Q: How can a small protein grip a surface where greasy side chains lie among charged ones? The target is a virulence protein from Rhizobiaceae, and the binder is a 65-residue minibinder.

Target sequence: MTAEVSPPQVSQADTSSRRKSAEKKSRKAAPDIGRPIAKRQKQQVIGKRSEEGKIQVFLSAALPARGISKSFERLCRQYAPAKSLQMILRRALDDYEVLLENGDLDNLPETYTEAVAPEVCGIIQTSRIMPLRLIERARAHFDPLGFESDRAFGRKLASAALAIFFEIQAQHQ

Starting binder: SPAYFASLPPELRRIVKRNLREVREEGDSEDRMEFVWLYFGPDIADRVRSDAEFDAFAERELAAD

Computed backbone of the complex, before any changes:
């Protein structure tokens, strides 16, 4: 009577050790600038409602020329150029909403130098939910006669927000 | 050293100072590093790496007119 020794058929789980987190390598060069700072700001305290008159705005913007923004150029080492500009545009629009609440827009830049070389030029497209009252103020500034399409207006809005953001950076370069 | 925001047009300076106050008072350390990195670029951000260095930076900038 021989006791049969069955070797365990199952090798221990070495399966979980494969394909470890690859994302950690890319975070060392730049902070996560796409993350909203204002998660605990007044918007959460007030309690937003869908009937507050928020609308989706469709936006487009050209990739900037070389030398316009060190932050954009640094982001492009880690992300595609379109994503890099979308991350900056999010912050630029946060700043622009503050201007729309209180500011005088007439003496501020509305355009920036765009990339023109075929290998680096491009247009990003995105959208943002914004308060209707602020969009009405932006429309009154950019399109007072109401002739421009939503797409043309969104291009002007995004371009102005970025132009102001790049102007702030230029003062420190 | 002089404040970096002093050369901005007044309306832009107000925006950046408002954002600086908000990130100081309500942000975490990552928010503060992102603020410096985004508005001043990575070279200046390398000199503002801790909450203590950020507080000194913020005091200088907010005190300037």
């Amino acid at each position: 009577m021989t006791a049969e020794v069955s070797p365990p058929q199952v090798s221990q789980a070495d399966t979980s050790s494969r394909r470890k987190s690859a994302e950690k390598k890319s975070r060392k060069a730049a902070p996560d600038i796409g993350r909203p700072i204002a998660k605990r700001q007044k918007q959460q305290v007030i309690g937003k409602r869908s009937e507050e008159g928020k609308i989706q705005v469709f936006l487009s913007a050209a990739l900037p020329a070389r030398g316009i923004s060190k932050s954009f150029e640094r982001l492009c080492r880690q992300y595609a150029p379109a994503k890099s500009l979308q991350m900056i545009l999010r912050r630029a629009l946060d700043d622009y909403e503050v201007l729309l609440e209180n500011g005088d827009l007439d003496n501020l830049p509305e355009t920036y130098t765009e990339a023109v070389a075929p290998e680096v030029c491009g247009i990003i497209q995105t959208s943002r939910i914004m308060p209707l009252r602020l969009i009405e103020r932006a429309r009154a500034h950019f399109d007072p006669l109401g002739f421009e399409s939503d797409r043309a207006f969104g291009r002007k809005l995004a371009s102005a927000a970025l132009a102001i953001f790049f102007e702030i950076q230029a003062q420190h370069q | 050293s002089p404040a970096y925001f002093a050369s901005l047009p007044p309306e832009l300076r107000r925006i950046v100072k408002r954002n600086l106050r908000e990130v100081r008072e309500e942000g975490d350390s990552e928010d503060r590093m992102e603020f410096v990195w985004l508005y001043f670029g990575p070279d200046i951000a390398d000199r503002v790496r801790s909450d203590a260095e950020f507080d000194a930076f913020a005091e200088r900038e907010l005190a300037a007119d």

A: It has to cover the nonpolar parts of the target's helices while leaving polar groups with either water or a partner. Every structure and binding outcome here is computed rather than measured. Each variant is compared with the parent sequence, the best design so far, and only improvements carry forward.

Q: Which direction does binding move with the binder substitution Tyr39Phe?

A: Downward, in the prediction. Tyr39, in the binder's second helix, rests against target Arg91 and Phe165 and hydrogen-bonds to Asp95. Phenylalanine lacks only the hydroxyl, yet no reliable pose emerges, which suggests that this bond matters.

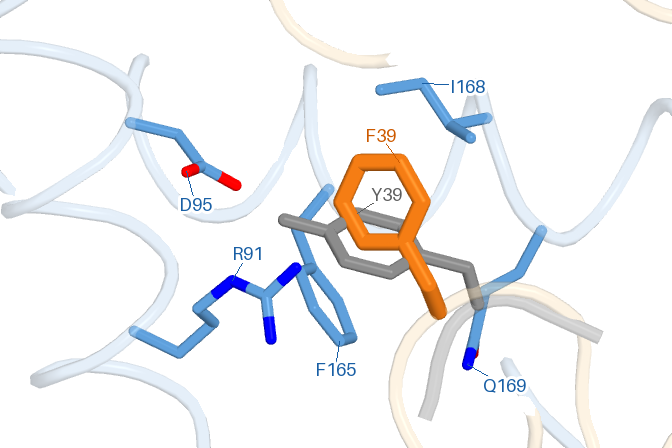
Tyr39Phe, with the old side chain gray, the new one orange, and target residues including Arg91, Asp95 and Phe165 blue. In every panel, a dashed line is a polar contact in that particular model; the discussion ignores those that don't recur across predictions.

Q: What consequence does Glu22Asp have for binding?

A: Essentially none is predicted, so the parent sequence stays. Glu22, in the first helix, has no steady partner. Aspartate forms a salt bridge with target Lys39 in a shifted pose, without evident benefit.

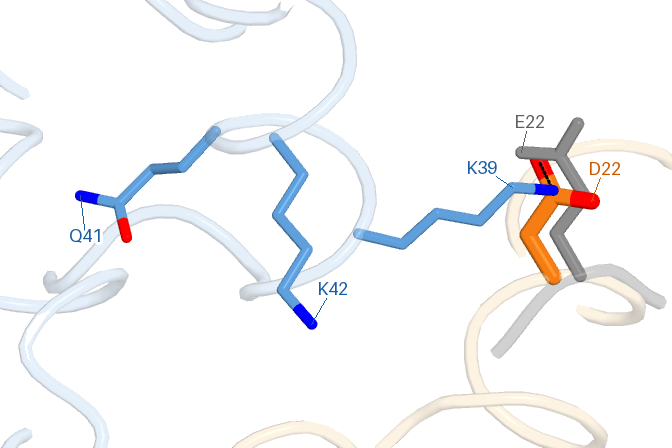
Glu22Asp with target Lys39, Gln41 and Lys42.

Q: Is Ser7Leu an upgrade?

A: No, a predicted downgrade. This loop serine hydrogen-bonds to target Gln171, whereas the variant cannot be placed with confidence. Leucine may be too bulky or too nonpolar to preserve that contact.

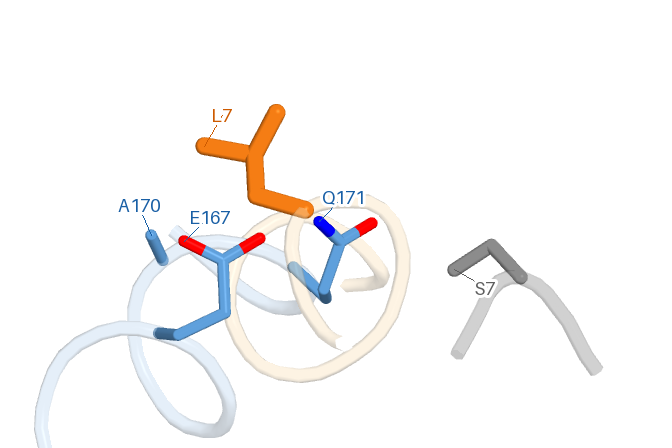
Ser7Leu laid onto the parent's pose, with target Glu167, Ala170 and Gln171.

Q: How does Leu8Phe alter recognition of the target?

A: Modelled recognition worsens. Leu8, in the same loop, nestles against target Ile168 and Gln171. With phenylalanine the pose is uncertain, perhaps because the larger, flat ring fits that space poorly.

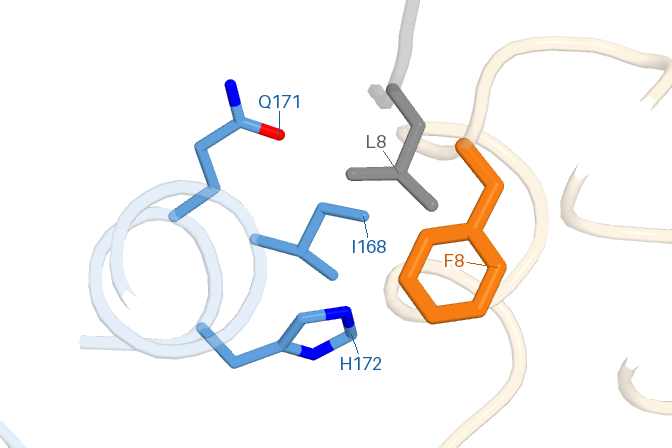
Leu8Phe with target Ile168, Gln171 and His172.

Q: Which way does binding move with Glu11Thr?

A: It is predicted to stay flat, and Glu11 remains. This first-helix glutamate only grazes target Asp104 and Leu108. Threonine settles against Leu108, and binder Leu38 picks up target Ile33, but these additions seem to matter little.

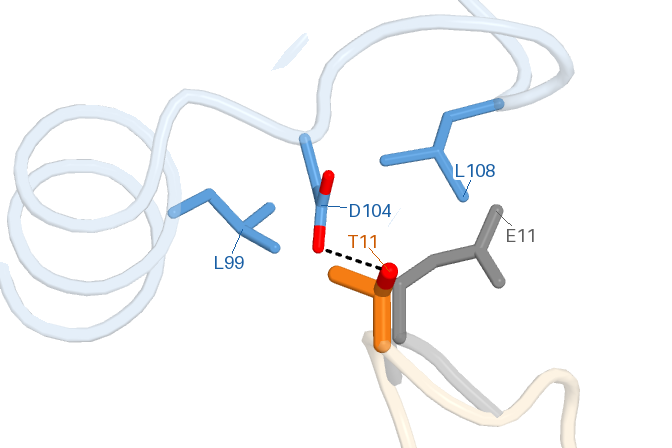
Glu11Thr with target Leu99, Asp104 and Leu108.

Q: What does Leu38Gln do to binding?

A: Predicted binding becomes far weaker. In the second helix, Leu38 presses against target Arg91 and Phe165 while its backbone hydrogen-bonds to Ser71 and Gln169. Glutamine yields no dependable pose, plausibly because its amide is costly to bury among nonpolar atoms.

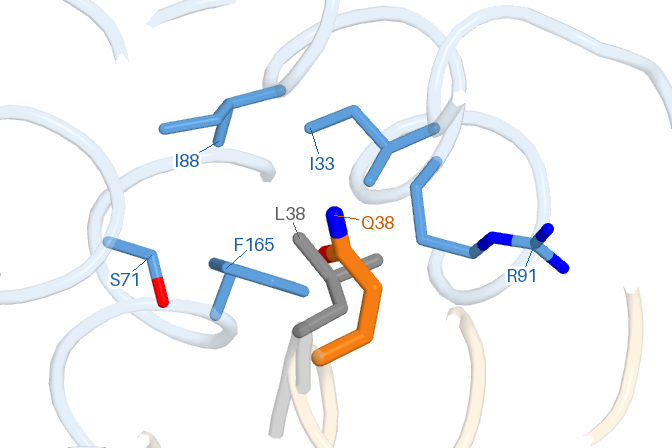
Leu38Gln laid onto the parent's pose, with target Ser71, Arg91 and Phe165.

Q: Does Arg18Asp count as an upgrade?

A: No, it is modelled as a downgrade. Arg18, in the first helix, leans on target Val98, and the variant's placement is unclear. Aspartate both shortens the side chain and reverses its charge, and either could be responsible.

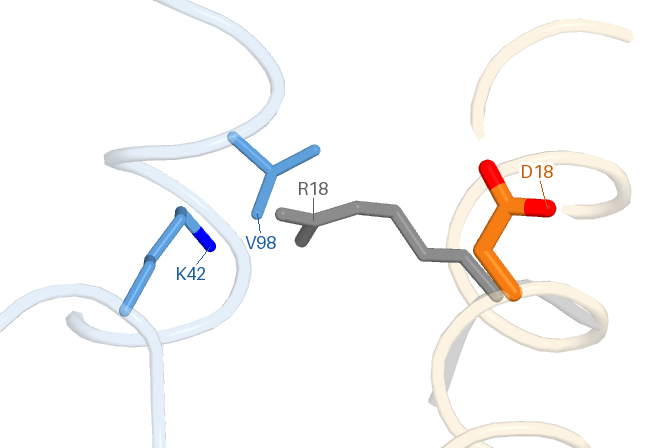
Arg18Asp laid onto the parent's pose, with target Lys42 and Val98.

Q: How does Tyr39Trp affect recognition?

A: Recognition is expected to worsen, and no convincing pose appears. Tryptophan offers a larger ring to target Arg91 and Phe165 but has no hydroxyl for Asp95. As with phenylalanine, being aromatic seems insufficient.

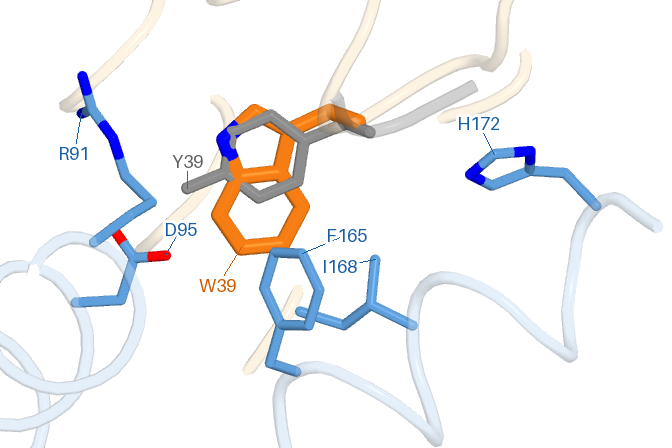
Tyr39Trp with target Arg91, Asp95 and Phe165.

Q: Where does binding go with Trp37Asn?

A: Downward, as computed. Trp37, in the second helix, covers target Ile33, Ser71, Arg74 and Leu75, and its backbone bonds to Ser71. Small, polar asparagine leaves the pose unresolved, probably because it supplies too little nonpolar surface.

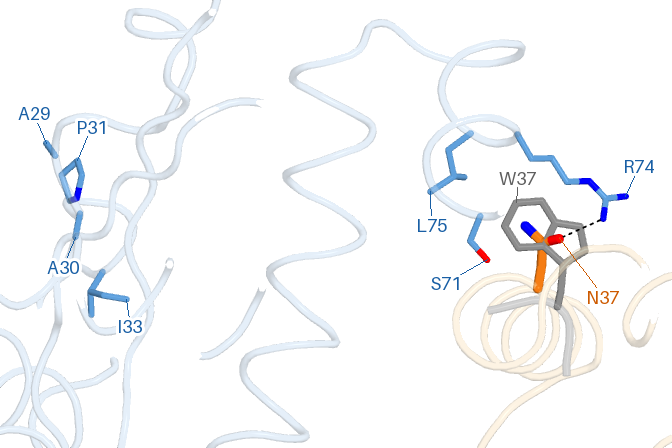
Trp37Asn with target Ile33, Ser71, Arg74 and Leu75.

Q: What follows for binding from Val16Thr?

A: Modelled binding weakens. Val16, in the first helix, touches target Ile168, while the variant has no trustworthy pose. Threonine swaps a methyl for a hydroxyl at similar size, so polarity is the likely cost.

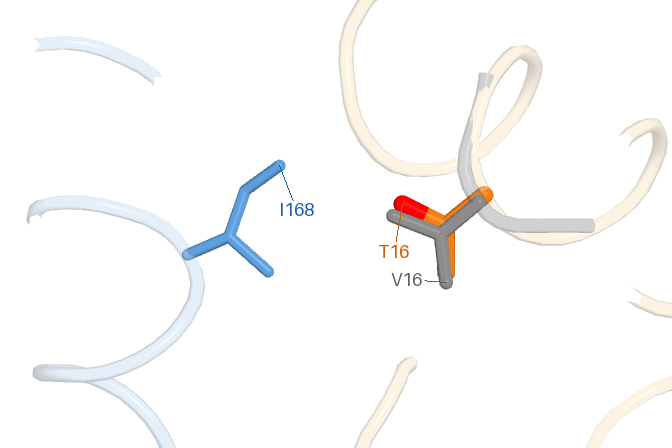
Val16Thr laid onto the parent's pose, with target Ile168.

Q: Is Asp31Glu an upgrade?

A: Yes, a predicted upgrade, and it joins the parent sequence. Asp31, in the second helix, forms a salt bridge with target Arg35 and touches Ile37. The longer glutamate keeps only Ile37. The pose shifts, bringing binder Leu12 against target Glu167 and binder Glu11 near the like-charged target Asp104. These contacts do not readily explain the gain.

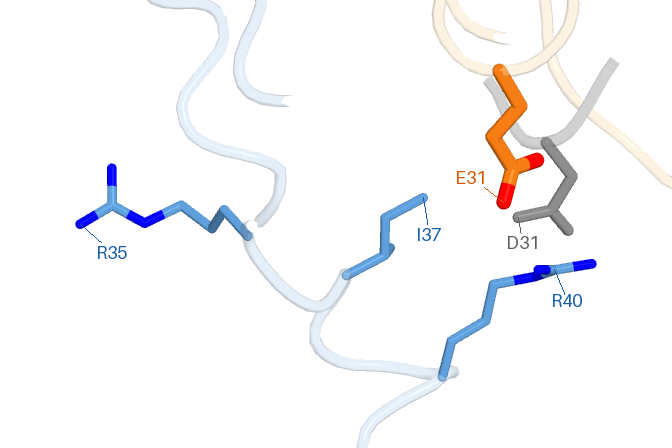
Asp31Glu with target Arg35, Ile37 and Arg40.

Q: How does Phe5Leu alter recognition?

A: Predicted recognition improves, and the substitution is kept. Phe5, in a loop, has no steady contact, and leucine merely brushes target His172. As the pose moves, binder Leu12 loses target Glu167, and binder Glu34 and Trp37 lose target Ile33. The benefit may be indirect, since the contacts offer no clear cause.

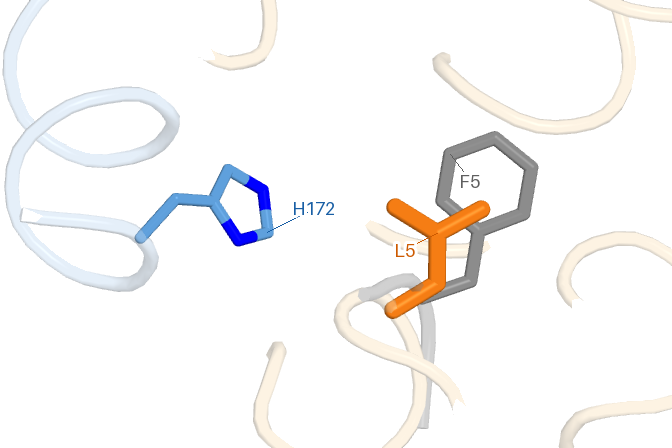
Phe5Leu with target His172.

Q: Which direction does binding take with Trp37Leu?

A: Sharply upward in the prediction, making this the new parent sequence. Tryptophan by now lies against target Ser71 and Leu75. Leucine lies against Arg74 and Leu75 and retains the backbone bond to Ser71. In the shifted pose, binder Leu12, Leu38 and Pro42 gain target Leu99, Leu75 and Arg74, respectively. Binder Arg18 leaves target Val98, and Leu38 loses its backbone bond to Ser71. A smaller side chain that is still nonpolar may let its neighbours seat better.

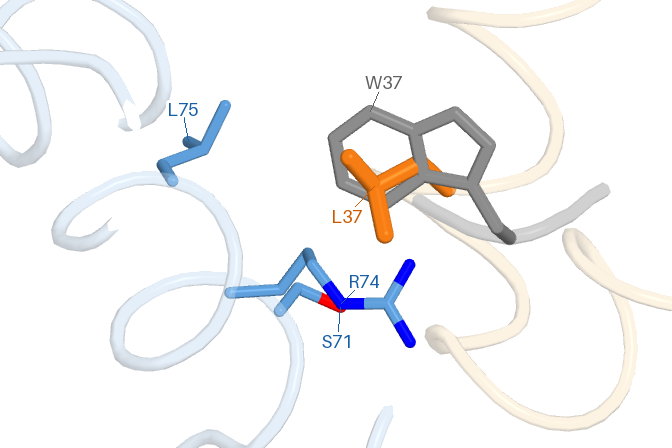
Trp37Leu with target Ser71, Arg74 and Leu75.

Q: What consequence does Glu11Asp have?

A: Computed binding is about unchanged, so glutamate stays. Glu11 now rests on target Leu99, whereas the shorter aspartate just skims Leu99 and Asp104. Together with the threonine variant, this suggests a tolerant position.

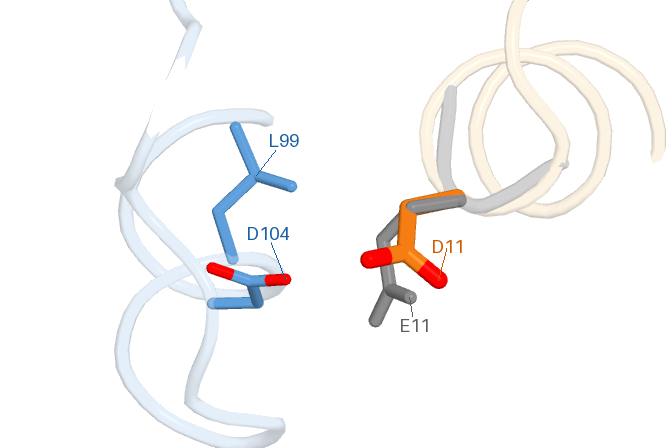
Glu11Asp with target Leu99 and Asp104, the parent laid onto the variant's pose.

Q: Is Leu38Glu an upgrade?

A: No, a large predicted downgrade. Leucine contacts target Leu75, Arg91 and Phe165. Glutamate contacts Met87, Ile88 and Arg91, forming a salt bridge with the arginine and keeping the backbone bond to Gln169. Binder Tyr4 gains target Ile168, but binder Leu12, Ile15 and Val16 lose target Ile164, Leu99 and Ile168, respectively. The salt bridge probably cannot repay the cost of placing a charge in greasy surroundings.

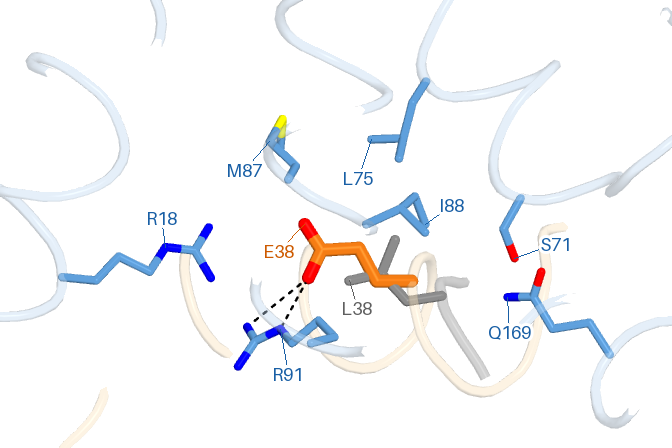
Leu38Glu with target Leu75, Met87, Ile88 and Arg91.

Q: How does Leu38Ile change recognition?

A: It worsens in the model. Isoleucine keeps leucine's partners and adds target Met87, Ile88 and a backbone bond to Ser71, but the pose shifts. Binder Tyr4 gains target Ile168, binder Leu12 trades target Ile164 for Asp95 and Val98, and binder Ile15 loses target Asp95 and Leu99. Branching nearer the backbone may reposition the binder at the first helix's expense.

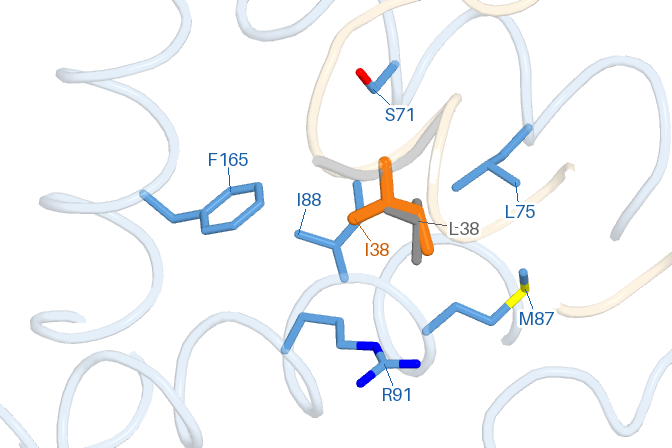
Leu38Ile with target Leu75, Met87, Ile88 and Phe165, the parent laid onto the variant's pose.

Q: Which design ranks best overall?

A: The one carrying Phe5Leu, Asp31Glu and Trp37Leu. It is predicted to bind far better than the start, with a confidently modelled interface.

Its sequence: SPAYLASLPPELRRIVKRNLREVREEGDSEERMEFVLLYFGPDIADRVRSDAEFDAFAERELAAD

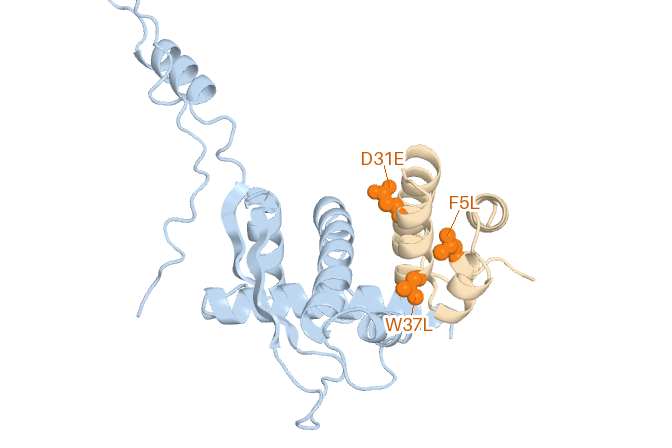
The whole final complex, with the target pale blue, the binder pale orange and the substituted side chains as orange spheres.

Q: What does this target want from a binder?

A: The predictions favor a closely fitted nonpolar face supported by hydrogen bonds. In the binder's second helix, that means leucine at 37 against target Arg74 and Leu75, leucine at 38 against Leu75, Arg91 and Phe165, and tyrosine at 39 bonding to Asp95. Binder Leu8, Leu12, Ile15 and Val16 cover the target patch around Val98, Leu99, Ile164 and Ile168. Binder Asn19 bonds to target Asp95, and binder Asp46 pairs with target Arg74, though no variant tests either.

Leu5, Ser7, Arg18 and Glu31 are preferred in the binder over the alternatives tried, despite lacking steady contacts in the final model, while positions 11 and 22 tolerate modest changes. The predictions argue against polar side chains at 16, 37 and 38, bulky rings at 8 and 37, isoleucine at 38 and other aromatics at 39. They favor a good fit across the whole face over extra contacts at any one position.